# A nanobody interface on the Mrr-like N-terminal domain

The nanobody covered a mostly helical surface of a bacterial restriction system protein Mrr-like N-terminal domain-containing protein. Exposed aromatic and basic side chains lined this surface, and arginine-bearing loops flanked it.

Target sequence: MAVRDVLRDWLVEALESLGGSGSVLEVSQEVWRLHQREIESAGDLLYTWQYDLRWAATVLRKTGVLADNSRGEPWTLARAGRARVE

Starting nanobody: QVQLVESGGGLVQAGGSLRLSCAASGSNFIISVMGWYRQAPGKQRELVAVIARDGSPVYADSVEGRSTISSDNAKNTVYLQLSSLKPEDTAVYYCNADVPKDPWDDDTDEYWGQGTQVTVSS

All structures were generated by a model, and effects on binding were predicted by scoring them, not measured. Each round mutated the template, meaning the best design so far. Numbering is sequential along each chain, not by an antibody scheme, and residues belong to the binder unless labelled as the target's.

## CDR3 and its neighbours along the helical face

Round 1 introduced D98L+D107N, and the predicted effect was negative. In the template's CDR3, D98 lay against target T58 and formed a salt bridge with target K62, while D107 rested on target R71. The variant could not be placed reliably, so a cost from removing acids near basic residues remained an inference.

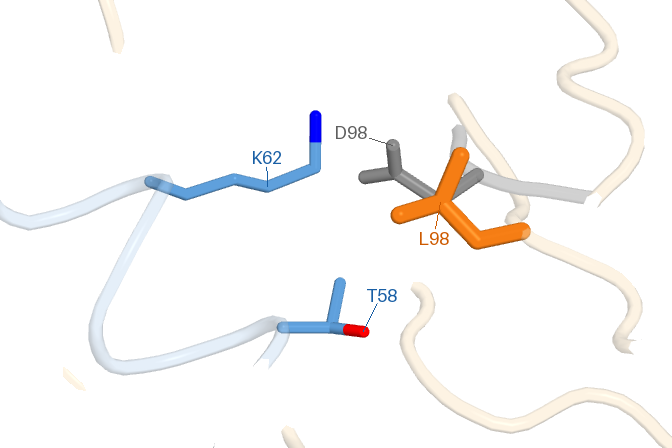
D98L beside target T58 and K62, with the old side chain gray, the new one orange and target residues blue. The close-ups each come from a single predicted structure, whose polar contacts are dashed; a bond that most other predictions lack is treated as absent in the text.

In round 2, S56Y+D106N gave a poorer predicted binder. S56 in CDR2 had hydrogen-bonded to target R8, and D106 had contacted target V24 and W75. Tyrosine may have been too bulky for the serine's site, but no dependable pose emerged to show this.

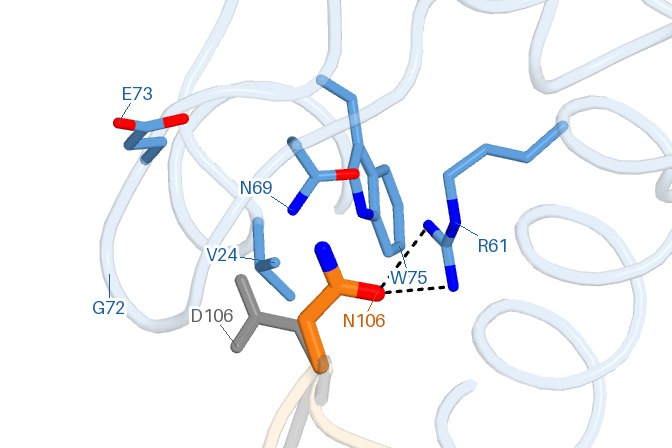
D106N with target V24, R61, N69 and W75.

S32N+V50F+A52G+D98F, in round 3, was inferior by the score. S32 in CDR1 had touched target W55, both V50 and D98 had met target K62, and A52 had made only marginal contact. Two phenylalanines might have crowded the lysine while removing a polar partner, although the new arrangement was uncertain.

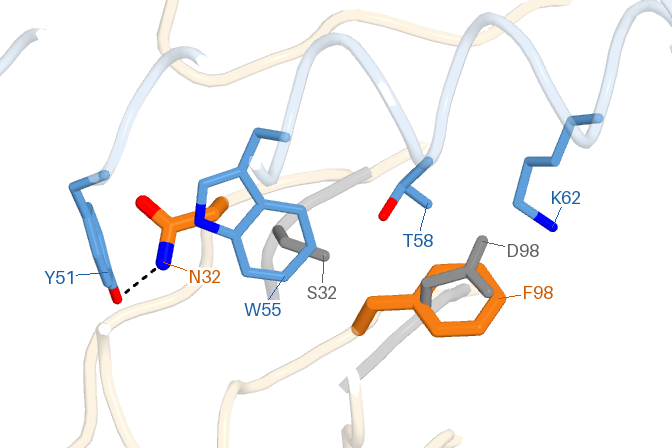
D98F and S32N near target Y51, W55, T58 and K62.

Round 4 tested S32D+D105S, which was expected to reduce affinity. It placed a charge where serine had met target W55 and removed one that had grazed target R54. Without a trustworthy pose, the contacts offered no explanation.

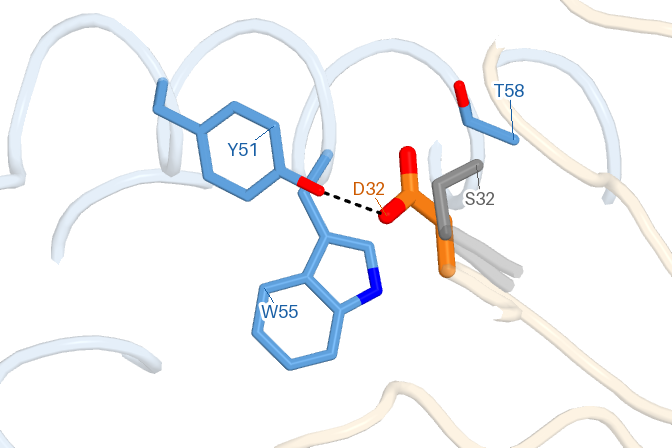
S32D beside target Y51, W55 and T58.

## CDR2 and the centre of the interface

Round 5 combined S32Y+D54M+D106Y+D107T, and the predicted effect was about neutral. In a shifted pose, Y32 hydrogen-bonded to target Y51, M54 lay against target R4, and Y106 met target R54. However, T107 only brushed target R71, and framework residues Y37 and L47 left target K62. Gains and losses apparently cancelled, and the starting design remained the template.

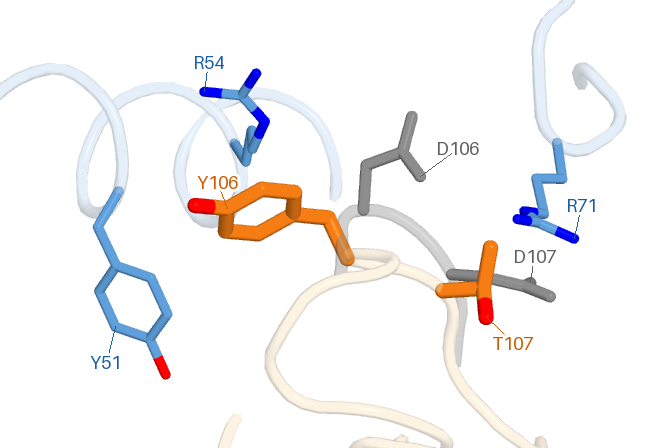
D106Y and D107T with target Y51, R54 and R71, the old binder overlaid on the new pose.

In round 6, D54N+D98S gave a far better predicted binder and became the template. D54 had sat close to the like-charged target D52; the similarly sized but neutral N54 hydrogen-bonded to it, plausibly turning repulsion into attraction. S98 exchanged the salt bridge to target K62 for a hydrogen bond. Neither mutation was tested alone.

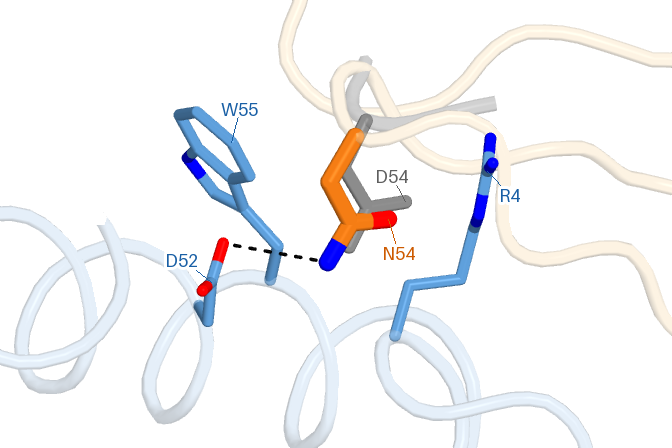
D54N among target R4, D52 and W55.

Round 7, P57N+V58I+D106L+E110Q, had a strongly negative predicted effect. P57 had been peripheral, whereas V58 had contacted target R8, V59 and T63. In this template, D106 formed a salt bridge with target R61, and E110 with target K62. Losing both charges was a plausible cause, though the variant's placement was unresolved.

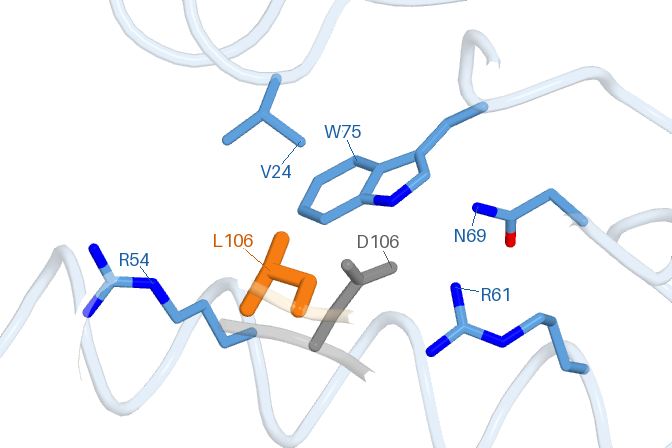
D106L with target V24, R54, R61 and W75.

S98K+D105H followed in round 8 and was far inferior by the score. S98 had hydrogen-bonded to target K62, and D105 had paired with target R71. No reliable pose resulted, but setting lysine beside lysine and removing an arginine's acidic partner probably worsened the charge match.

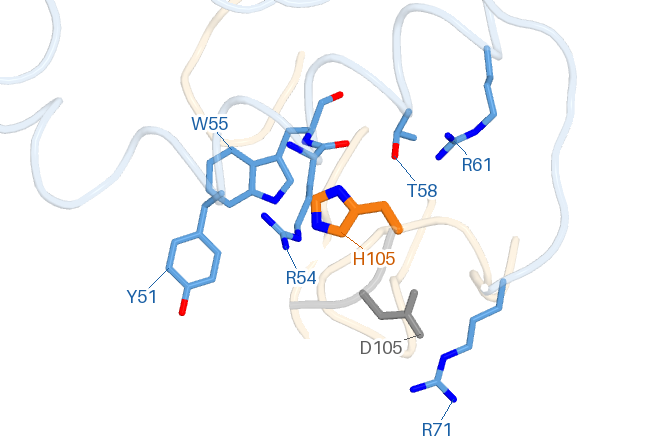
D105H near target R54, R61 and R71, the variant overlaid on the template's pose.

## CDR3 between the target's helix and loop

Round 9 introduced S32A+S98N+P100G+D107Y, which was expected to enhance affinity and was carried forward. N98 kept the hydrogen bond to target K62 and also packed against it and target T58. Y107 spread across target N69, S70 and R71, where aspartate had met only the arginine. Y37 gained a hydrogen bond to target K62. A32 scarcely reached target W55 and G100 had no stable contact, so fuller packing at 98 and 107 was a reasonable but unisolated explanation.

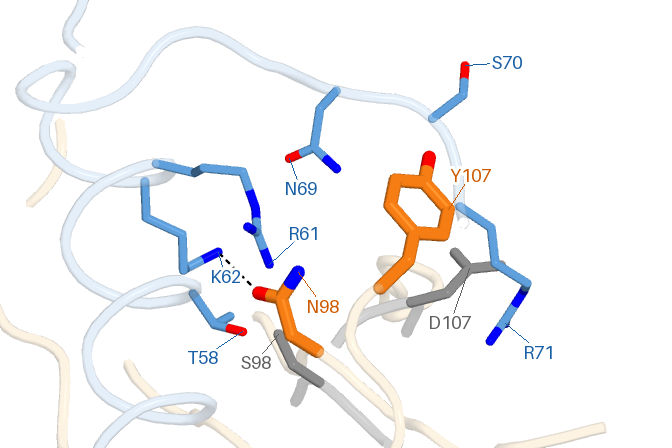
S98N and D107Y with target T58, K62, N69, S70 and R71.

In round 10, V33D+D106L produced a much poorer predicted binder. V33 in CDR1 had nestled against target T58, V59 and K62, and D106 against target V24. Burying a carboxylate at the valine's site would probably be costly, although the variant had no credible pose to confirm this.

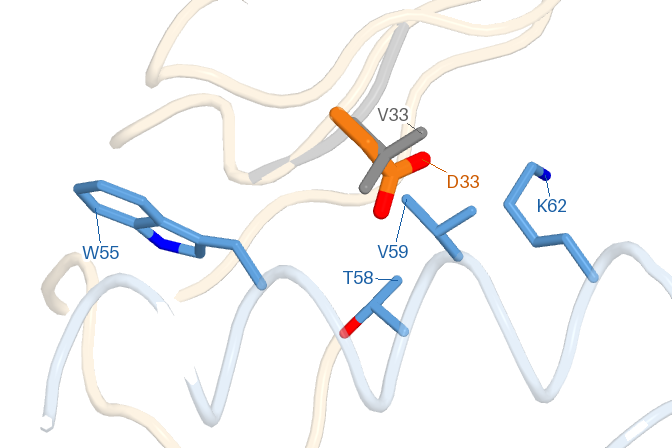
V33D near target W55, T58, V59 and K62, the variant overlaid on the template's pose.

For N54V+S56T+Y107R+T108F in round 11, the predicted effect was strongly negative. V54 could not keep the hydrogen bond to target D52, and position 107 lost its aromatic ring. Yet T56 still bonded to target D5 and R8, R107 formed a salt bridge with target D68, and F108 reached target W55. The contacts did not readily explain so large a decline.

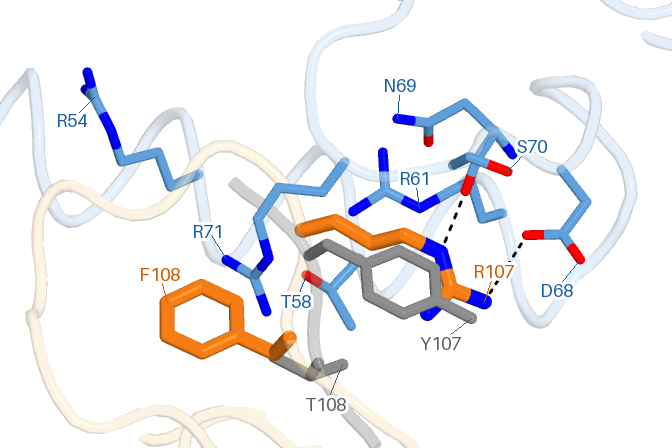
Y107R and T108F with target T58, D68, N69, S70 and R71.

Round 12 restored two starting residues through N98D+G100P and was far inferior by the score. D98 regained its salt bridge to target K62, while P100, like glycine, made no lasting contact. Elsewhere, S56 lost its hydrogen bond to target R8. Either a neutral amide suited position 98 better or proline constrained the loop unfavorably; the pair could not distinguish these possibilities.

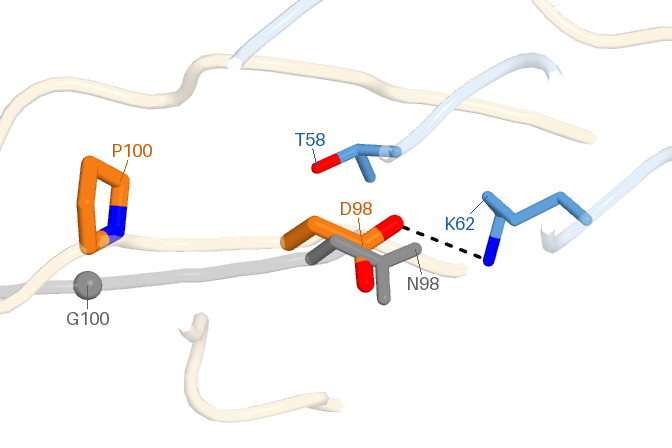
N98D and G100P with target T58 and K62.

P103R+D106P, in round 13, was superior by the score and became the template. R103 retained the contact with target Y51 and extended to target W55, consistent with arginine's tendency to lie against aromatic rings. P106 kept target V24, added target W75 and made a backbone hydrogen bond to target R61. Nearby, Y107 bonded to the backbone of target E73 and D109 paired with target R71, suggesting a better-seated CDR3.

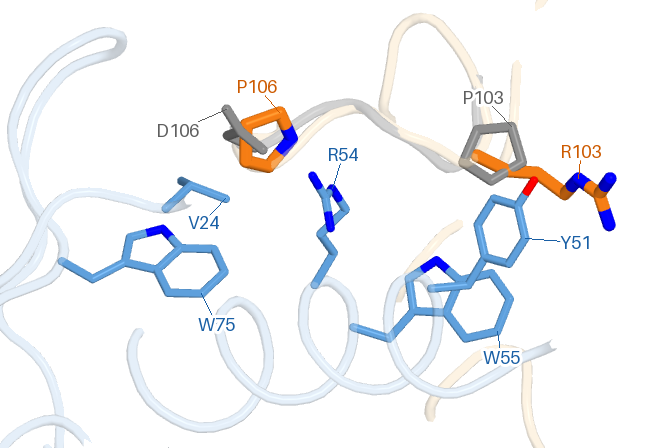
D106P and P103R among target V24, Y51, W55 and W75.

Round 14 applied G100V+R103P+P106D+Y107D, which was expected to reduce affinity sharply. D106 and D107 formed salt bridges with target R54 and R71, respectively, but both positions lost target W75. P103 no longer reached target W55, and position 100 still lacked a stable partner. The new charge pairs apparently could not replace this packing or the lost hydrogen bonds of Y37 and N54.

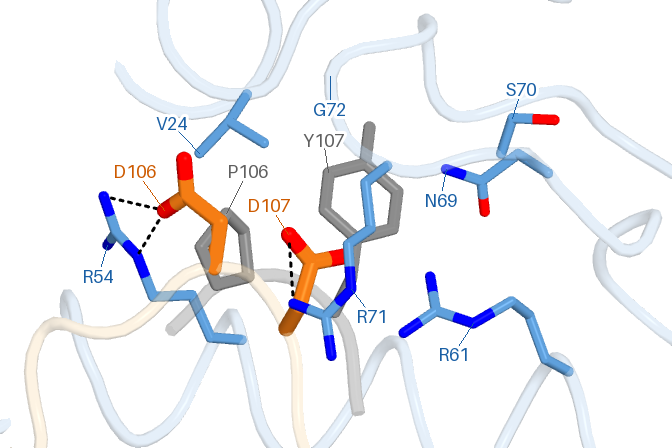
Y107D and P106D with target V24, R54, S70 and R71.

## The CDR2 and CDR3 flanks

In round 15, R53Y+D109G yielded a far poorer predicted binder. R53 had lain on target W55 and D109 had paired with target R71; neither replacement held a steady contact. The pose shifted and Y37 left target K62, suggesting that one or both original residues helped orient the nanobody.

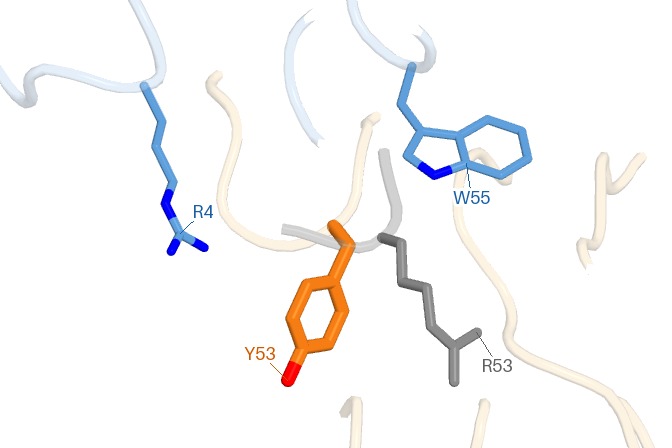
R53Y near target R4 and W55.

The predicted effect of S56D+N98L+D109I+E110L in round 16 was strongly negative. Hydrophobic residues replaced N98 and E110, both polar partners of target K62, and D109, a partner of target R71. S56 had bonded to target R8. The new geometry was uncertain, but depriving basic side chains of polar partners probably contributed.

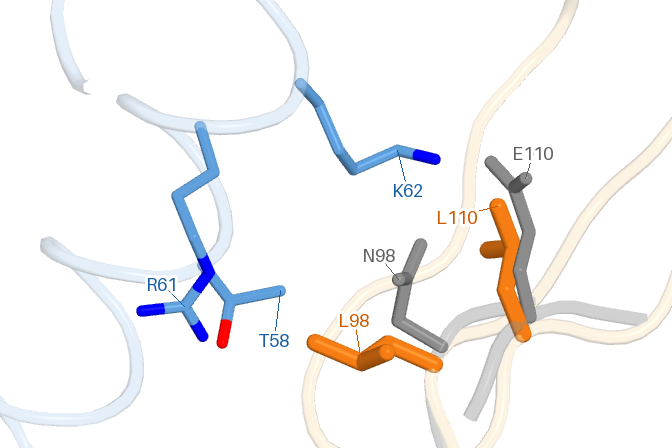
N98L and E110L near target T58, R61 and K62, the variant overlaid on the template's pose.

Round 17, A32I+S56W+P106M+Y107Q, was much inferior by the score. I32 made fuller contact with target W55, but W56 traded the hydrogen bond to target R8 for packing against target R4, D52 and A56. M106 and Q107 both lost target W75, though Q107 bonded to target N69. Added bulk seemed a poor substitute for the template's specific fit.

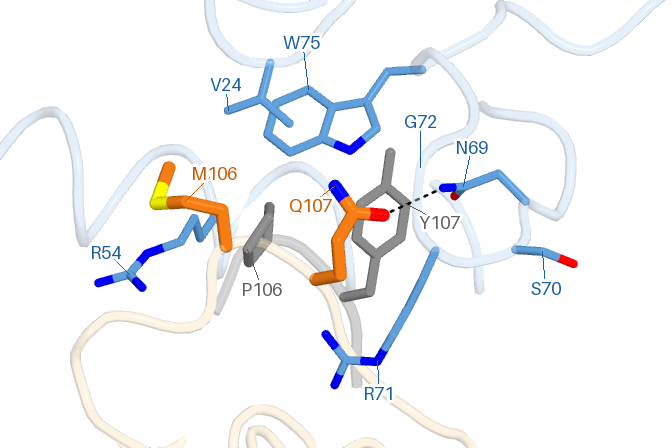
Y107Q and P106M with target V24, R54, N69, R71 and W75.

S56D+D105R, in round 18, was expected to reduce affinity greatly. D56 formed a salt bridge with target R8 in place of serine's hydrogen bond, but R105 lost the pairing with target R71 and merely grazed target W55. The binder shifted, drawing V33 away from target T58 and V59. Charge reversal near an arginine may have driven this movement.

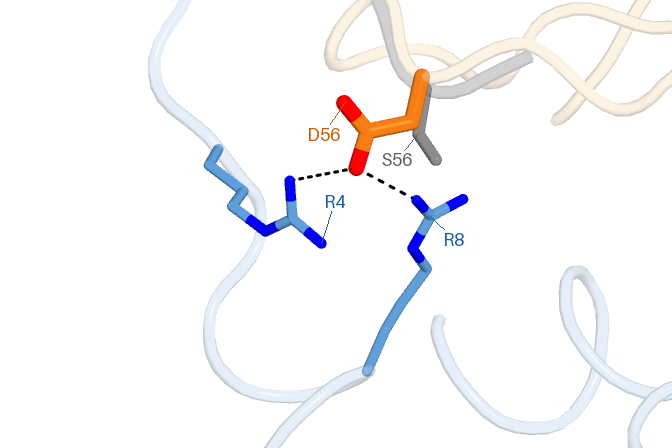
S56D with target R4 and R8, the old binder overlaid on the new pose.

## The complete interface

The best design came from round 13 and carried S32A+D54N+D98N+P100G+P103R+D106P+D107Y. It was a far better predicted binder than the start, with a confidently modelled interface.

Final nanobody: QVQLVESGGGLVQAGGSLRLSCAASGSNFIIAVMGWYRQAPGKQRELVAVIARNGSPVYADSVEGRSTISSDNAKNTVYLQLSSLKPEDTAVYYCNANVGKDRWDPYTDEYWGQGTQVTVSS

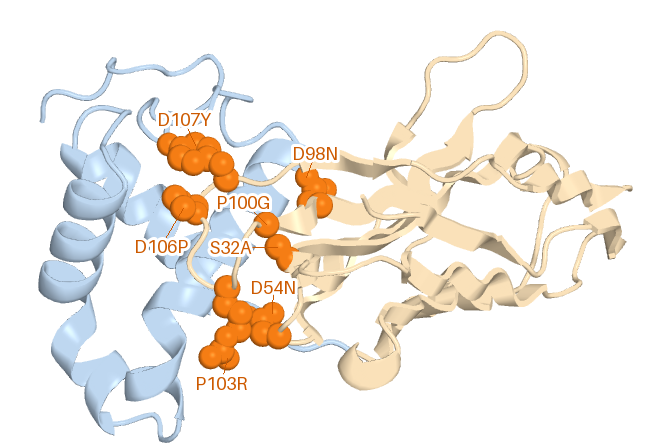
The whole final complex, with the target pale blue, the binder pale orange and side chains that differ from the start as orange spheres.

Because mutations always came in groups, the preferences of single positions remained inferences. At the centre, the predictions favored hydrophobic V33 against target T58 and V59, with polar Y37, N96 and N98 and acidic E110 around target K62. In CDR2, they favored R53 on target W55, a neutral amide at 54 facing target D52, and a small hydroxyl side chain at 56 beside target R8.

In CDR3, they favored flexible G100, large flat side chains at 103 and 104 around target Y51, and P106 and Y107 against target W75, with acids at 105 and 109 for target R71. They disfavored designs with a charge at 33, bulky or acidic residues at 56, hydrophobic or basic residues at 98, or a loss of the template's salt bridges from 105, 109 or 110. Although this surface was basic, extra salt bridges were not favored when close packing or hydrogen bonds were lost along the way.